The target is a restriction endonuclease from Bacillales.

Target sequence: MKLITYNHHLGKQAIKDEIVQSLIDSLEAVEFKLKKGCARNLRQTIERLMQLQGWSGKIKIDKSRGITITSMKENIGLCLQTGNVGRFYADMLKLQTLYLNGKVDAGIYILPTKQAALIMGDNIANYDRFVEELDLYKKIITIPIHVIGIDI

Starting minibinder sequence: SKPNIQGNGLTPAEKVNEKLLDLVKKYISGTDKEAAEALAQILRIINESKDLVPEHVTTIINWAKRQLARVKDEKKRSRIKLMIILLTAKLKSM

All structures here are computed models of binder and target, and every binding outcome is a prediction drawn from them.

## Variant 1: positions 7 and 25

Swapping Gly7His and Lys25Tyr in the binder reduced predicted binding. Lys25, in the first helix, had hydrogen-bonded to the backbone of target Gln13 and Ile15, while the loop residue Gly7 only grazed the target. A rigid tyrosine might not reproduce the reach of a flexible lysine, but the variant could not be placed reliably enough to tell.

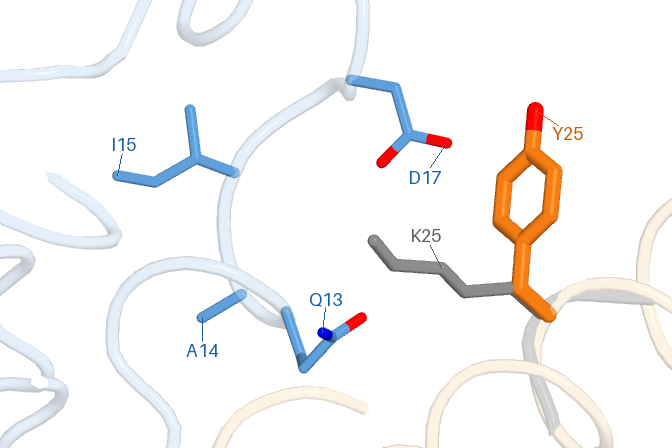
Lys25Tyr overlaid on the parent pose near target Gln13 and Ile15, with the old side chain gray, the new one orange and target residues blue. Here and below, any dashes link polar atoms that lie close in one sampled model; a bond that most other predictions lack is treated as absent in the text.

## Variant 2: positions 22 and 70

Asp22Glu with Arg70Gln was predicted to impair binding. Binder Asp22 had only brushed target Gln13, but Arg70, in the third helix, formed a salt bridge with target Asp105. Neutral glutamine cannot supply that charge, a plausible cost, although the model offered no dependable pose.

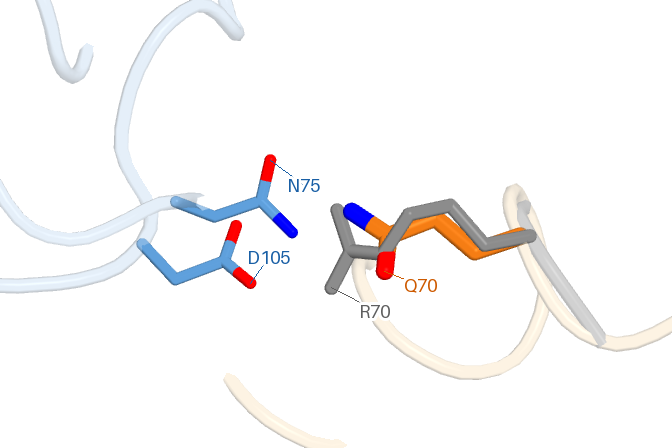
Arg70Gln overlaid on the parent pose, with target Asn75 and Asp105.

## Variant 3: positions 3 and 66

With Pro3Met and Arg66Phe, predicted binding was reduced. Pro3, in the binder's N-terminal loop, had rested against target Tyr6, Val131 and Asp135. Arg66, in the third helix, had lain against target Tyr99 and Asp105 and hydrogen-bonded to the Tyr99 backbone. The swaps removed a backbone constraint and a hydrogen-bond donor, but the resulting placement was too uncertain to show which mattered.

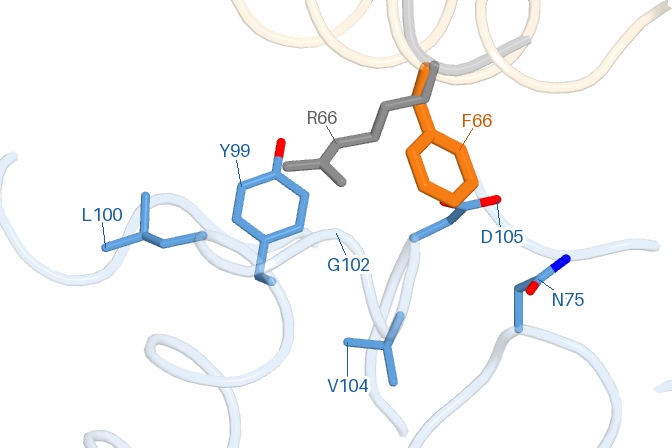
Arg66Phe overlaid on the parent pose, near target Tyr99 and Asp105.

## Variant 4: positions 3 and 21

The pair Pro3Gly and Leu21Arg was predicted to impair binding. Leu21, in the binder's first helix, had packed against target Leu10 and Gln13. Arginine brought a charge to that partly hydrophobic patch, while glycine gave up the ring of binder Pro3. Either could have hurt, and no trustworthy pose emerged. The starting design remained the parent sequence.

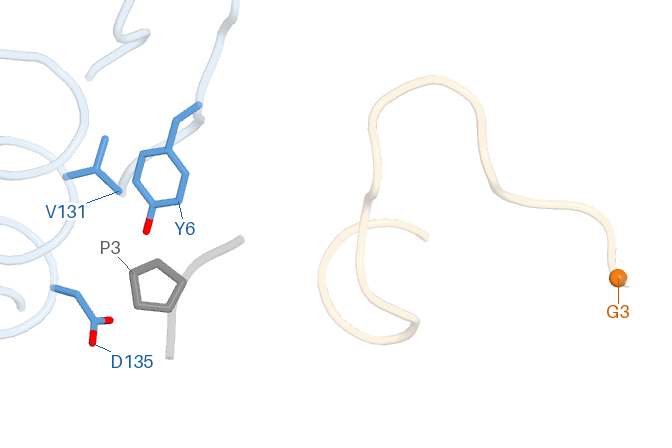
Pro3Gly overlaid on the parent pose, with target Tyr6, Val131 and Asp135.

## Variant 5: positions 6 and 21

Gln6Arg and Leu21Phe together improved predicted binding greatly. Binder Phe21 kept leucine's contacts with target Leu10 and Gln13 and also reached Ala14, although binder Thr59 lost its contact with Leu10. In the binder's loop, Gln6 had grazed target Ile4, and Arg6 found no consistent partner in this model. Fuller coverage by the aromatic ring was the likelier explanation, but the swaps were not tested separately. Both were carried forward in the new parent sequence.

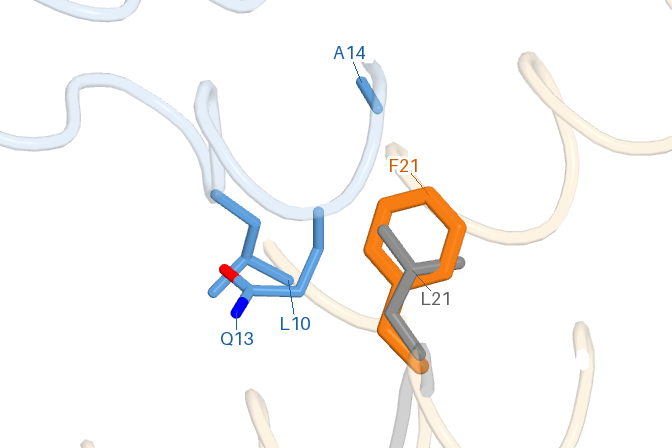
Leu21Phe beside target Leu10, Gln13 and Ala14.

## Variant 6: positions 21 and 62

Predicted binding was sharply reduced by Phe21Tyr with Asn62Ser. Binder Tyr21 still met target Leu10, Gln13 and Ala14, and Ser62, like the asparagine before it, only skimmed target Tyr99. In the binder's third helix, however, Trp63 lost its packing against target Ala14 and Arg66 its packing against Asp105. The added hydroxyl may have been hard to accommodate, though a role for Ser62 could not be excluded.

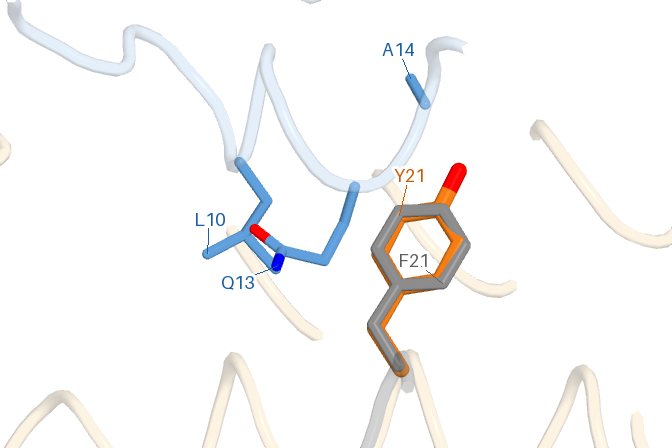
Phe21Tyr beside target Leu10, Gln13 and Ala14.

## Variant 7: positions 5 and 18

Ile5Tyr and Glu18Val left predicted binding essentially unchanged. In the binder's loop, Ile5 had lain against target Asp128, Val131 and Glu132. Tyr5 kept Val131 and reached target Tyr6, which binder Pro3 no longer touched. In the first helix, Val18 packed against target Gln13 as glutamate had, and binder Asp22 gained a hydrogen bond to that residue. Gains and losses may have balanced, and neither swap was kept at this point.

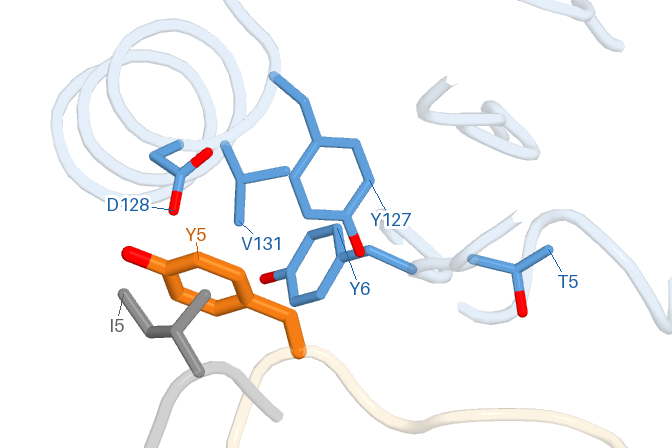
Ile5Tyr near target Tyr6, Asp128 and Val131, with the old binder overlaid on the new pose.

## Variant 8: positions 18 and 62

Combining Glu18Arg with Asn62Gln was predicted to impair binding. Binder Arg18 still packed against target Gln13, Gln62 remained at the fringe of target Tyr99, and binder Arg66 even gained a hydrogen bond to Tyr99. The contacts did not explain the decline.

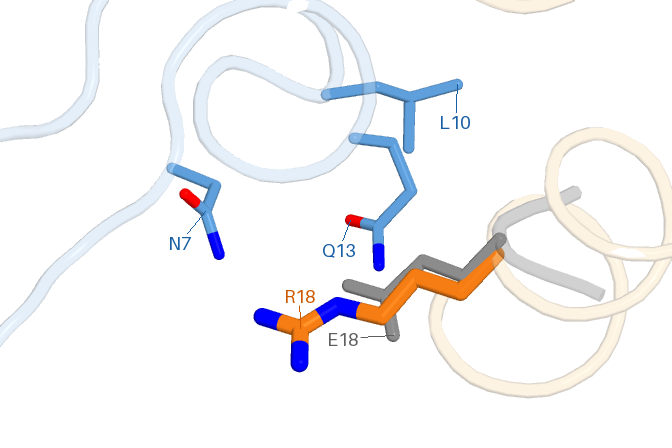
Glu18Arg near target Asn7, Leu10 and Gln13.

## Variant 9: positions 21 and 56

Phe21Val and His56Phe reduced predicted binding by a large margin. Binder Phe21 and His56, from the first and third helices, had both pressed against target Leu10. Valine was probably too short to span the patch from Leu10 to Ala14, and phenylalanine at 56 removed histidine's polar atoms. With no reliable pose, these remained inferences.

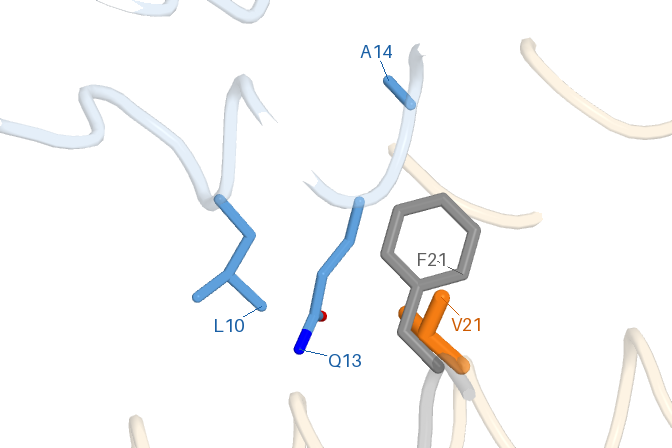
Phe21Val with target Leu10, Gln13 and Ala14.

## Variant 10: positions 22 and 55

Asp22Pro with Glu55Asp was predicted to impair binding severely. Binder residue 22 stayed marginal to target Gln13. In the third helix, Glu55 had grazed target His9 and Lys138, and the shorter aspartate grazed only Lys138. Nearby, binder Glu18 lost target Gln13 and Ile60 lost Leu10, while binder Asn17 gained a backbone hydrogen bond to Gln13 and Thr59 regained Leu10. This reshuffling suggested that proline, which cannot donate a backbone hydrogen bond, had distorted the first helix.

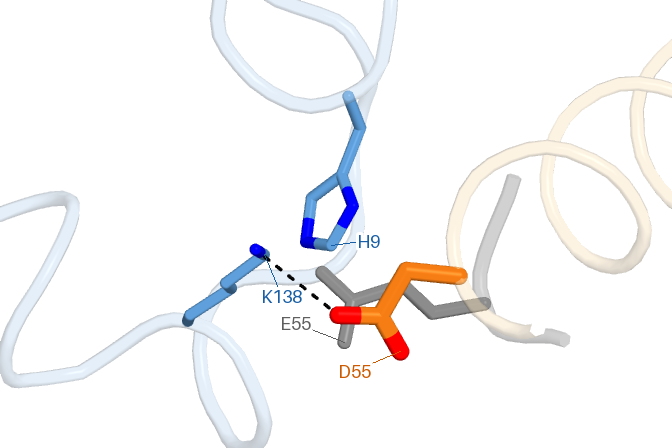
Glu55Asp near target His9 and Lys138.

## Variant 11: positions 5 and 21

The variant carrying Ile5Pro and Phe21Met showed reduced predicted binding. Binder Pro5 had no lasting contact where isoleucine had covered target Asp128, Val131 and Glu132. Met21 retained target Leu10, Gln13 and Ala14, and binder Thr59 returned to Leu10. The lost loop packing was the more visible cost, though flexible methionine may also have filled its site less well than a ring.

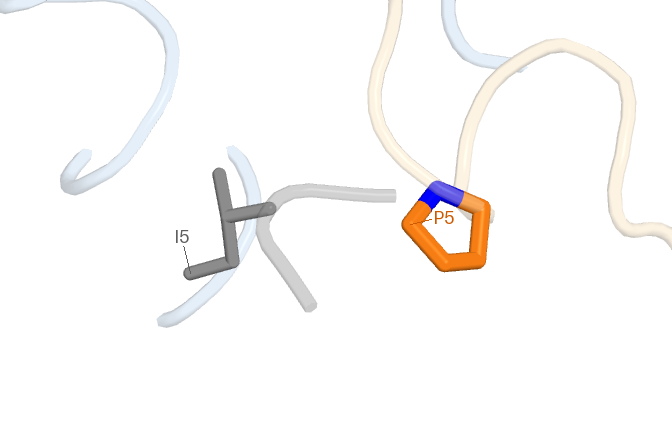
Ile5Pro, with the old binder overlaid on the new pose and no target residue close enough to be drawn.

## Variant 12: positions 18 and 66

Predicted binding was about unchanged with Glu18Lys and Arg66Leu. Binder Lys18 kept the packing against target Gln13, to which binder Asp22 gained a hydrogen bond. Leu66 gave up arginine's hydrogen bonds to the backbone of target Tyr99 and Val104, but packed against Tyr99, Gly102 and Asp105. Those bonds therefore seemed replaceable, at least in this combination. The parent sequence stayed as it was.

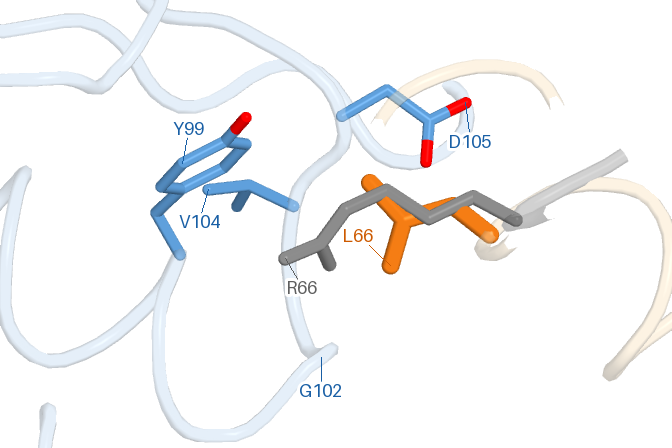
Arg66Leu among target Tyr99, Gly102, Val104 and Asp105.

## Variant 13: positions 5 and 17

Ile5Tyr, now paired with Asn17Gly, was predicted to improve binding. Binder Tyr5 again traded target Asp128 and Glu132 for Tyr6, kept Val131, and took over the Tyr6 contact from binder Pro3. This time it also made a backbone hydrogen bond to target Tyr127. Binder residue 17, in the first helix, only brushed target Leu10 before and after. Since Ile5Tyr had brought no gain alongside Glu18Val, its partner swap seemed to matter, though the contacts did not show how. Both swaps entered the parent sequence.

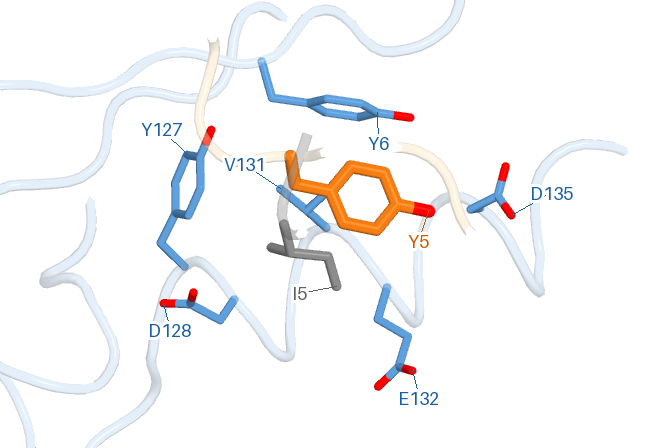
Ile5Tyr near target Tyr6, Tyr127 and Val131.

## Variant 14: positions 6 and 56

Arg6Asn and His56Gln reduced predicted binding. In the parent sequence's model, binder Arg6 now packed against target Ile4 and formed a salt bridge with Asp128, whereas the short, neutral Asn6 merely grazed Ile4 and Thr5. Binder Gln56 kept target Leu10, which Thr59 also regained, and target Val131 passed from binder Tyr5 to Pro3. Loss of the charge pair was the most apparent explanation.

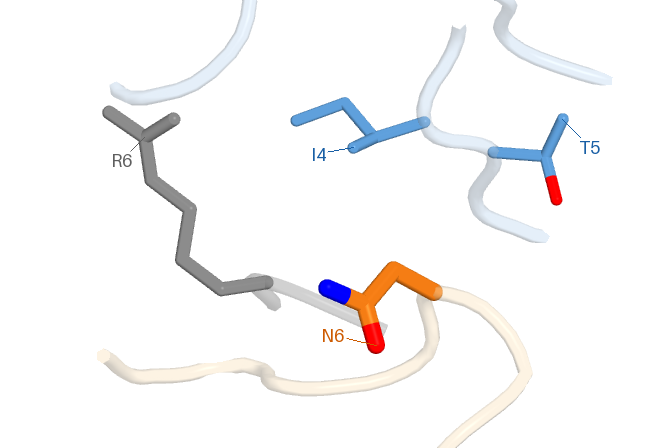
Arg6Asn near target Ile4 and Thr5, with the old binder overlaid on the new pose.

## Variant 15: positions 18 and 66

With Glu18Val and Arg66Thr, predicted binding was improved. Binder Val18 preserved the packing against target Gln13. Thr66 kept target Asp105 but lost arginine's packing and backbone hydrogen bond at Tyr99. Further along the interface, binder Glu55 settled against target His9 and Lys138 and hydrogen-bonded to His9, while binder Ile60 left Leu10. The smaller side chains may have let the third helix reseat, though neither swap could be credited alone. Both were kept.

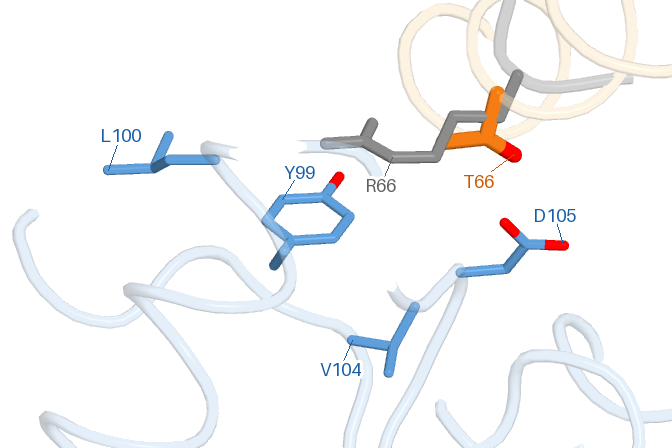
Arg66Thr near target Tyr99 and Asp105.

## What the predictions favor

The best design was that last variant, carrying Ile5Tyr, Gln6Arg, Asn17Gly, Glu18Val, Leu21Phe and Arg66Thr. Its interface was modeled with confidence, and its predicted binding was greatly improved over the start.

Final sequence: SKPNYRGNGLTPAEKVGVKLFDLVKKYISGTDKEAAEALAQILRIINESKDLVPEHVTTIINWAKTQLARVKDEKKRSRIKLMIILLTAKLKSM

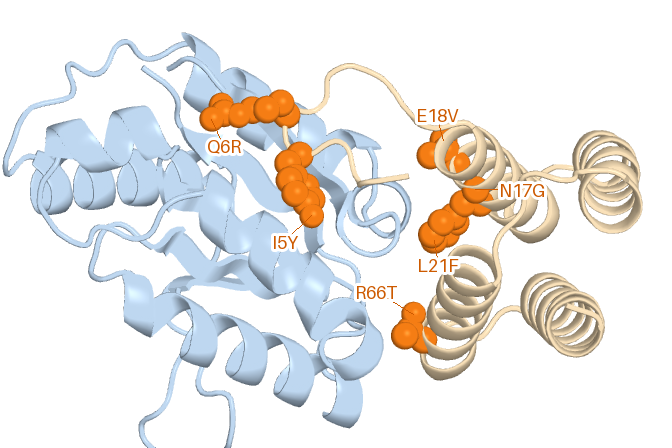
The final complex, with the target pale blue, the binder pale orange and side chains that differ from the start as orange spheres.

The predictions favored hydrophobic coverage of target Leu10, Gln13 and Ala14, with phenylalanine at binder position 21, flanked by His56 on Leu10 and Trp63 on Ala14. Target Gln13 also took packing from binder Val18 and hydrogen bonds from Asp22 and Lys25.

In the binder's loop, they favored an aromatic Tyr5 against target Tyr6, Val131, Glu132 and Asp135, in a design that also carried Gly17. Beside it, a long, positive Arg6 paired with target Asp128 and Asp151. Along the third helix, complementary charges were preferred: binder Glu55 for target Lys138 and His9, and binder Arg70 for target Asp105, supported by a hydrogen bond from binder Gln67. Binder position 66 did not need a positive charge, and a small threonine served there.

Because swaps came in pairs, the cautions are provisional. The predictions disfavored variants with arginine, tyrosine, valine or methionine at binder position 21, proline at 5 or 22, or replacements for Pro3 or His56, as well as those that removed the positive charge at 6, 25 or 70.